Designing a nanobody against the selenium metabolism protein YedF

The binder covers a patch of YedF made mostly of helices and loops, with a little strand, where aromatic side chains lie among polar and charged ones. The binder is a nanobody, with loops CDR1, CDR2 and CDR3 on a framework. All structures and outcomes here are computed predictions, and none has been measured.

Target sequence, possibly a single domain: MKEEKLKEVAIIESDNLVISITDDVLGGGDMELGKTLMKSYIYALTEVDPKPNTIIFINKGVFLATENSPVLESLKTLEDQGVEILSCGTCLNFYELKEKLMAGTVSNMYTIVEKLNKARNSIKI

Starting nanobody: QVQLVESGGGLVQAGGSLRLSCAASRSYKGVAAMGWYRQAPGKQRELVADIFVVGKIRYADSVKGRFTIARDNAKNTAYLQMNSLKPEDTAVYYCNAESDLQRNGELWGQGTQVTVSS

In silico complex, binder last:
């Protein structure tokens, strides 16, 4: 019984999905469409199962987790659903956004690389 | 464990100068930022200056033009040159460092007292 619960937890965590988001626009095409698609993508994550274990914002992606972002409500919903949200601290500092972070926590490249390397599946957006 | 080693504090007359140093002990690689914060009695800790590995430097408005921060990346050492010191600069100065290359990469020094007499 105890061993079966540990295997059940391990199977769930073995799917360990990590999503990294490196821009505040989805795709390299039209910028207005890309902004709309990013908003839709983050919202859809709140509706679709299974959830990622971790979402990581890097570079311009960090804007999505800060003040005035159109996706803050969805990100807070994802946190409530148990999704870990991390933003690159160096990136936040560069853009002068560290004190403006409204969802998730500050992280660093060591932790980001560790999360990505340990993921069973990772998606870069 | 990596530690920050601070030096250079002390007592100085108004108008004088001090140079603070802050070095990370061995193997603290990938230092993304180093700098100083200060705390005067009864006040909150405030940023004085910091310098990022990408060359960005920040200064508190109260010290711009009087303090200069520099960094020696090879030694993982930051220096704060404090010129034209005023009594209001009296505080405990805390070194801070951030690393992108280790878990729990934020470090704080124990602080050094700077006292500026009139």
């Amino acid at each position: 019984m105890k061993e079966e619960k540990l295997k059940e937890v391990a199977i769930i965590e073995s799917d360990n999905l990590v999503i990294s988001i490196t821009d505040d626009v989805l795709g390299g095409g039209d910028m207005e469409l890309g902004k709309t698609l990013m908003k839709s993508y983050i919202y859809a994550l709140t509706e679709v199962d299974p959830k990622p274990n971790t979402i990581i914002f890097i570079n311009k992606g960090v804007f999505l987790a800060t003040e005035n972002s159109p996706v803050l409500e969805s990100l807070k919903t994802l946190e409530d659903q148990g999704v870990e949200i991390l933003s690159c601290g160096t990136c936040l500092n560069f853009y002068e956004l560290k004190e403006k972070l409204m969802a998730g926590t500050v992280s660093n490249m060591y932790t980001i690389v560790e999360k990505l390397n340990k993921a069973r599946n990772s998606i870069k957006i | 464990q990596v530690q920050l080693v601070e030096s250079g504090g002390g007592l100085v007359q108004a108008g004088g100068s001090l140079r603070l140093s802050c070095a990370a002990s061995r193997s603290y690689k990938g230092v993304a930022a180093m700098g100083w914060y200060r705390q005067a009695p009864g006040k909150q800790r405030e940023l004085v200056a910091d310098i990022f590995v990408v060359g960005k430097i920040r200064y508190a408005d109260s010290v711009k033009g009087r303090f200069t921060i520099a960094r020696d990346n090879a030694k993982n050492t930051a220096y704060l040159q404090m010129n034209s010191l005023k009594p209001e600069d009296t505080a405990v100065y805390y070194c801070n460092a951030e690393s992108d290359l280790q878990r729990n990469g934020e470090l704080w020094g124990q602080g050094t007292q700077v006292t500026v007499s009139s």

Numbering is sequential along each chain. Every candidate is built on and compared with the current lead, initially the starting nanobody.

The first candidate combines A32R, D100P and L101I. The binder's Ala32 and Leu101 graze target Thr90 and Tyr110, respectively, while its Asp100 hydrogen-bonds to target Thr90 and the backbone of Met109 and Tyr110. Predicted binding is much weaker, and the set is dropped. No reliable pose emerges. Proline lacks a backbone NH and could disrupt that pairing, though any of the replacements may be responsible.

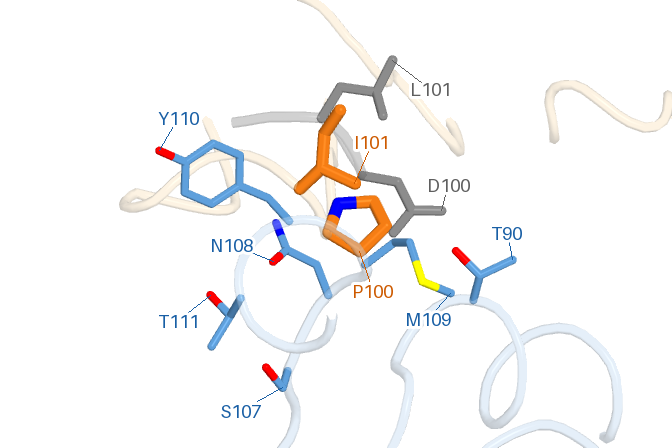
D100P and L101I, laid onto the earlier pose near target Thr90, Met109 and Tyr110, with old side chains gray, new ones orange and target residues blue. Only one of the repeated predictions is pictured each time, with dashes for its possible hydrogen bonds; the description keeps to bonds found in a majority of the models.

Next come R58H, in CDR2, and E98L, in CDR3. The binder's Arg58 has no lasting contact, and its Glu98 forms a salt bridge with target Lys98. The pair is predicted to be helpful and becomes the current lead. His58 hydrogen-bonds to the backbone of target Phe94 and rests against Phe94 and Glu96, where binder Lys56 loses its polar links. Leu98 lies against target Asn93, and binder Glu106 takes over the salt bridge. Added packing may explain the gain, but neither replacement is isolated.

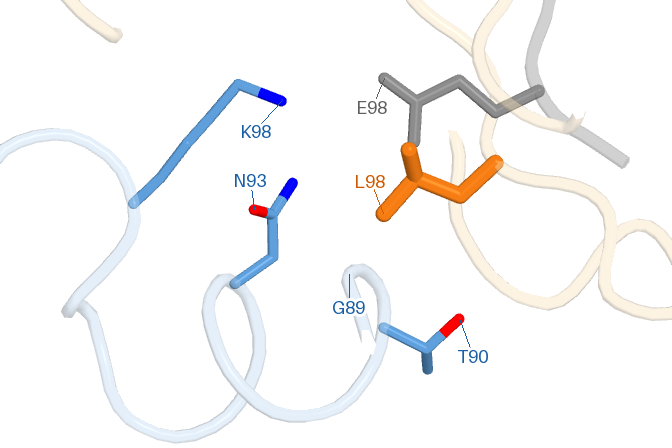
E98L beside target Gly89, Thr90, Asn93 and Lys98.

A32S and D50T change binder Ala32, now against target Thr90, and Asp50, which brushes target Asn93. Together they are expected to hurt, so the lead stays. The binder finds no dependable pose, and these modest contacts do not explain why.

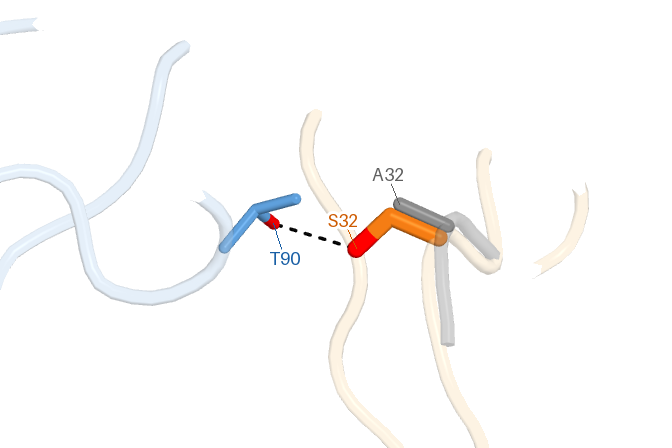
A32S beside target Thr90.

E106R reverses the charge of the CDR3 residue paired with target Lys98. It is predicted to be harmful and is discarded. Arg106 hydrogen-bonds to target Asn93 but brings positive charge close to Lys98, and binder Tyr37 loses contact with that lysine. Trading attraction for repulsion is the likely cost.

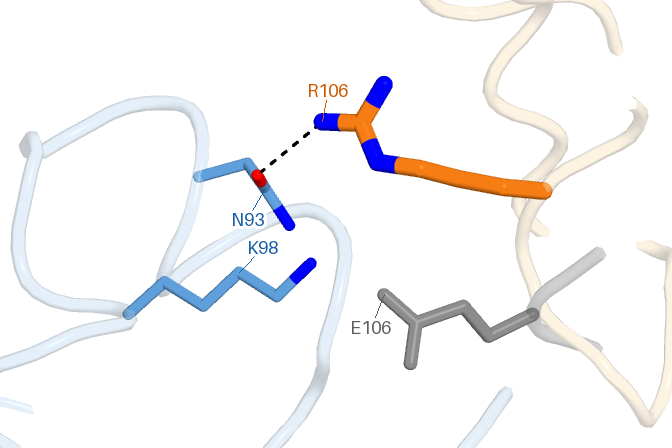
E106R with target Asn93 and Lys98.

A32K and R103Y alter binder Ala32, against target Thr90, and Arg103, which lies on target Tyr110 and forms a salt bridge with Glu114. Predicted binding is far weaker, leaving the lead unchanged. No pose is convincing. Lysine may crowd Thr90, and tyrosine cannot keep the salt bridge, but the effects cannot be separated.

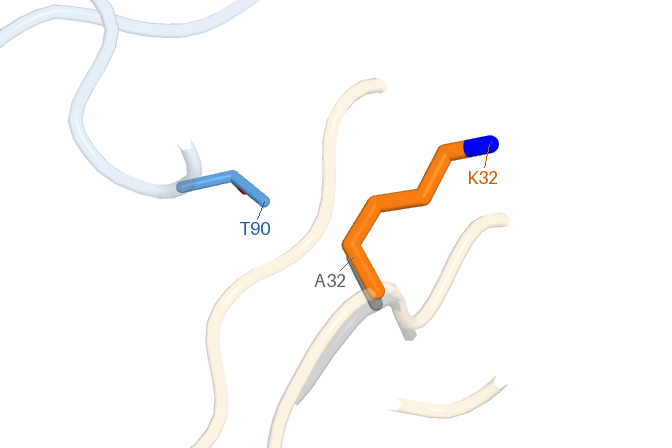
A32K laid onto the earlier pose near target Thr90.

L98D replaces the binder leucine resting on target Asn93. This is expected to hurt badly and is not kept. The model settles on no pose. A short, charged side chain probably loses leucine's packing and is costly to shield from water.

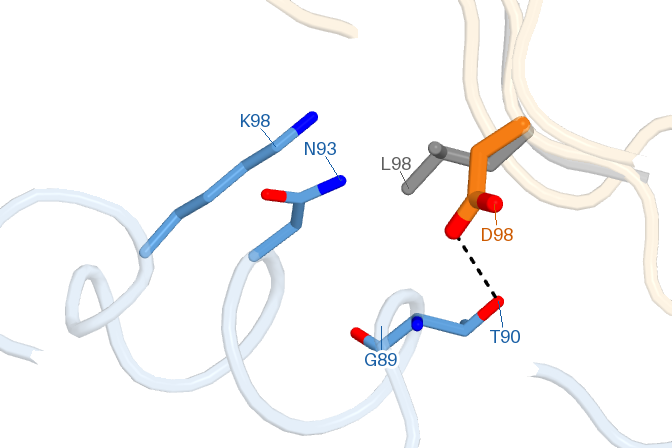
L98D among target Gly89, Thr90, Asn93 and Lys98.

Another candidate carries D50Q, D100A and L101W. Binder Asp50 and Leu101 lightly touch target Asn93 and Tyr110, respectively, while Asp100 bonds to target Thr90 and the Tyr110 backbone. The set is predicted to be very harmful and is abandoned. Again the pose is uncertain. Alanine cannot make a side-chain hydrogen bond to Thr90, though the larger neighbors could also be at fault.

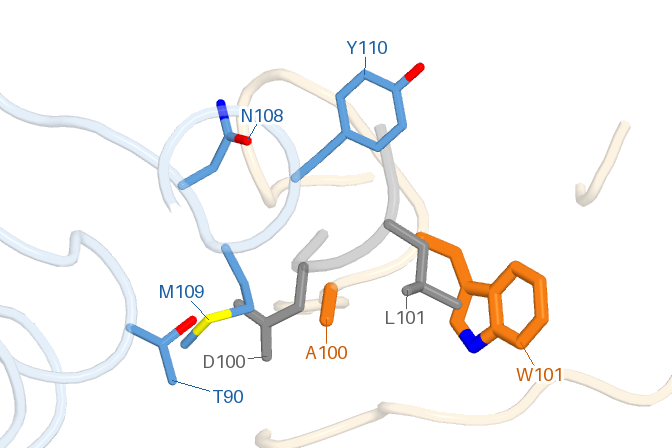
D100A and L101W near target Thr90, Asn108, Met109 and Tyr110.

V54F enlarges a CDR2 residue that only skims target Phe94. Predicted binding is stronger, and this candidate becomes the current lead. Phe54 packs against Phe94, plausibly because an aromatic ring reaches farther and offers more nonpolar surface. Elsewhere, the binder's framework residues Tyr37 and Arg45 engage target Glu99, and binder Asn96 hydrogen-bonds to target Lys98.

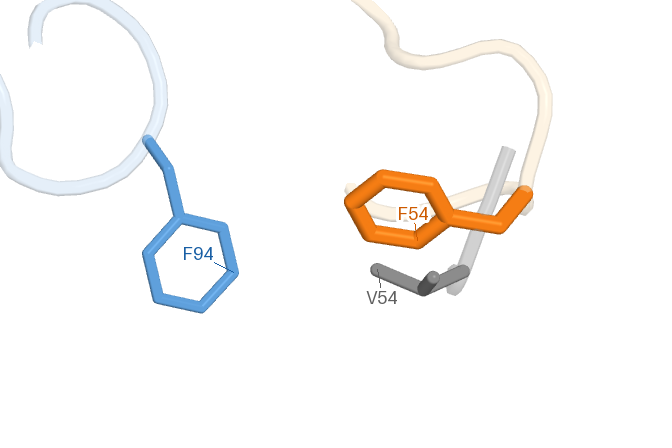
V54F beside target Phe94.

L98Y changes binder Leu98, which now sits against target Gly89 and Thr90. The replacement is expected to hurt, and leucine stays. Tyr98 hydrogen-bonds to the backbone of target Gly89, Thr90 and Ser107 and also touches Asn108. These extra contacts do not explain the result, although the ring may fit less comfortably than leucine.

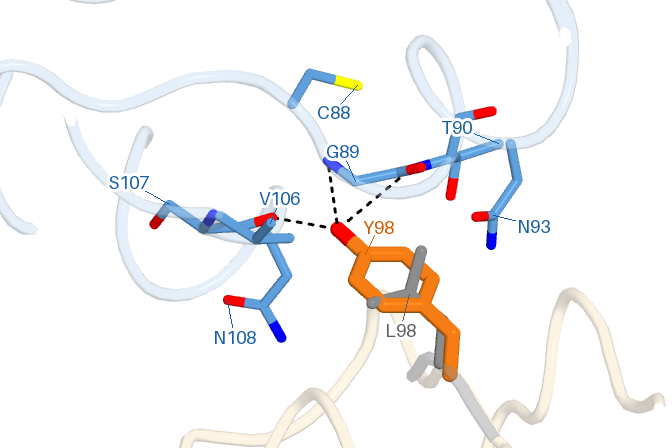
L98Y among target Gly89, Thr90, Ser107 and Asn108.

D50E lengthens the binder acid at the edge of target Asn93. Predicted binding is weaker, so Asp50 remains. Glu50 gains a hydrogen bond to Asn93, but binder His58 loses its bond to the target Phe94 backbone. The longer side chain may unsettle its CDR2 neighbors.

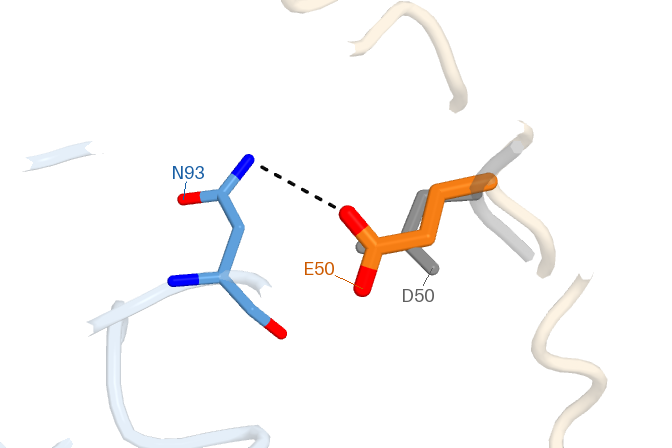
D50E beside target Asn93.

D100E and Q102E both lie in CDR3. Binder Asp100 bonds to target Thr90 and the backbone of Met109 and Tyr110, while Gln102 uses its own backbone to bond to target Asn108. The pair is expected to help and is carried forward. Glu100 keeps those links and adds backbone pairing with Met109, Glu102 retains the Asn108 bond, and binder Arg103 gains a hydrogen bond to Tyr110. The loop may be better seated, though either replacement could be the cause.

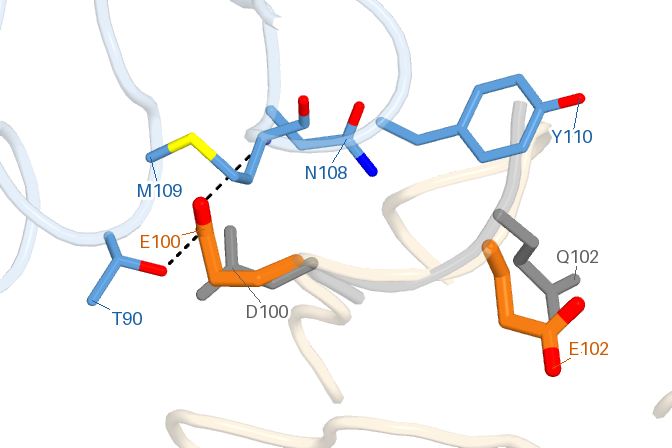
D100E and Q102E with target Thr90, Asn108, Met109 and Tyr110.

K29R and A33V, in CDR1, and N104E, in CDR3, change binder residues with no consistent target contact. This candidate is predicted to be helpful and takes over as the current lead. Val33 nestles against target Thr90 and Asn93, and binder Asp50 now hydrogen-bonds to Asn93, while Arg29 and Glu104 make no lasting contact. Valine may fill a small gap, but it is not tested alone.

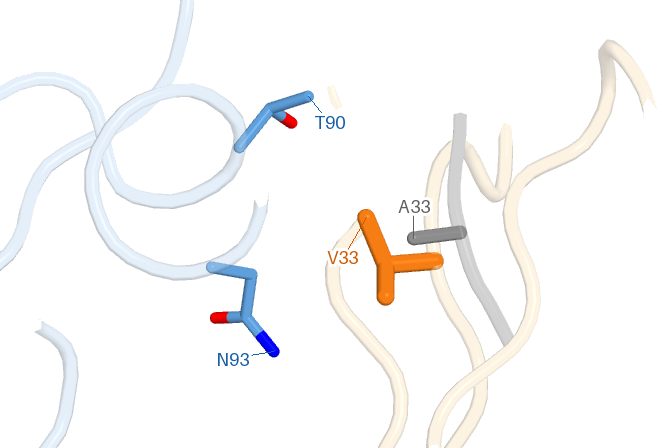
A33V beside target Thr90 and Asn93.

V33R replaces that valine against target Thr90 and Asn93. It is predicted to be harmful and is set aside. Arg33 hydrogen-bonds to Asn93 but leaves Thr90, and the framework loses its links to target Asn93 and Glu99. A long, charged side chain seems to disturb the surrounding fit.

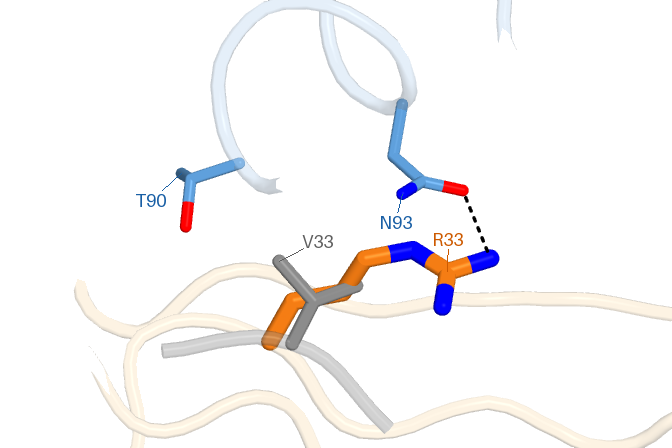
V33R near target Thr90 and Asn93.

V33I, F54D and L98R come together. Binder Val33 touches target Thr90 and Asn93, Phe54 touches Phe94, and Leu98 touches Gly89. Predicted binding is weaker, and the lead holds. Ile33 keeps valine's contacts, but Asp54 loses Phe94, and Arg98, despite bonding to the target Ser107 backbone, approaches the like-charged target Lys98. Lost aromatic packing and repulsion are both plausible causes.

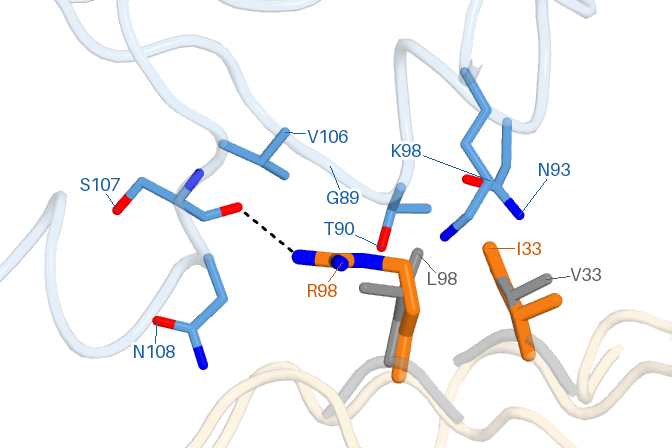
L98R and V33I among target Gly89, Thr90, Asn93, Lys98 and Ser107.

H58R and L98E restore the starting residues where binder His58 meets target Phe94 and Glu96, and Leu98 meets target Gly89. The reversal is expected to hurt and is not adopted. Arg58 hydrogen-bonds to target Asn93 and the Phe94 backbone, and Glu98 bonds to Asn93 and pairs with target Lys98. However, binder Val33 and Tyr37 lose contacts around Asn93, suggesting that the new polar links displace a better fit.

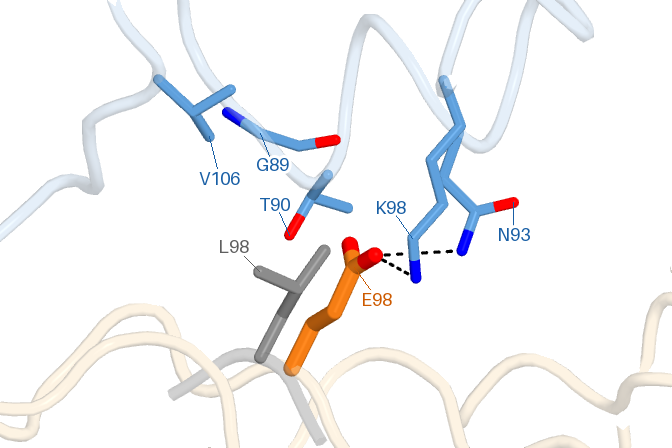
L98E among target Gly89, Thr90, Asn93 and Lys98.

The best design overall carries K29R, A33V, V54F, R58H, E98L, D100E, Q102E and N104E. Its predicted binding is much stronger than that of the starting nanobody, and its interface is modelled with confidence.

Final nanobody: QVQLVESGGGLVQAGGSLRLSCAASRSYRGVAVMGWYRQAPGKQRELVADIFVFGKIHYADSVKGRFTIARDNAKNTAYLQMNSLKPEDTAVYYCNALSELEREGELWGQGTQVTVSS

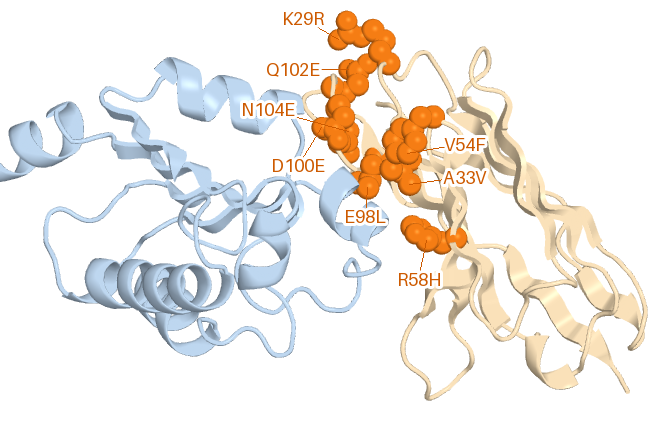
The whole final complex, with the target pale blue, the binder pale orange and side chains that differ from the start as orange spheres.

The predictions favor compact nonpolar side chains around target Gly89, Thr90 and Asn93, supplied by binder Ala32, Val33 and Leu98. Target Phe94 suits aromatic company from binder Phe52, Phe54 and His58. In CDR3, the favored designs keep an acid at position 100 for target Thr90, backbone hydrogen bonds along target Asn108 to Tyr110, and Arg103 for target Tyr110 and Glu114. Opposite charges complete the site, with binder Glu106 facing target Lys98 and binder Arg45 facing target Glu99, while binder Tyr37 and Asp50 bond to target Asn93.

The predictions disfavor positive charge near target Lys98, aspartate or tyrosine at binder position 98, arginine at 33 and glutamate at 50. Replacing binder Ala32, or removing the acid at 100, also looks risky, though both are tested only in combinations. A new hydrogen bond is not enough for a predicted gain here, especially when neighboring contacts are lost along the way.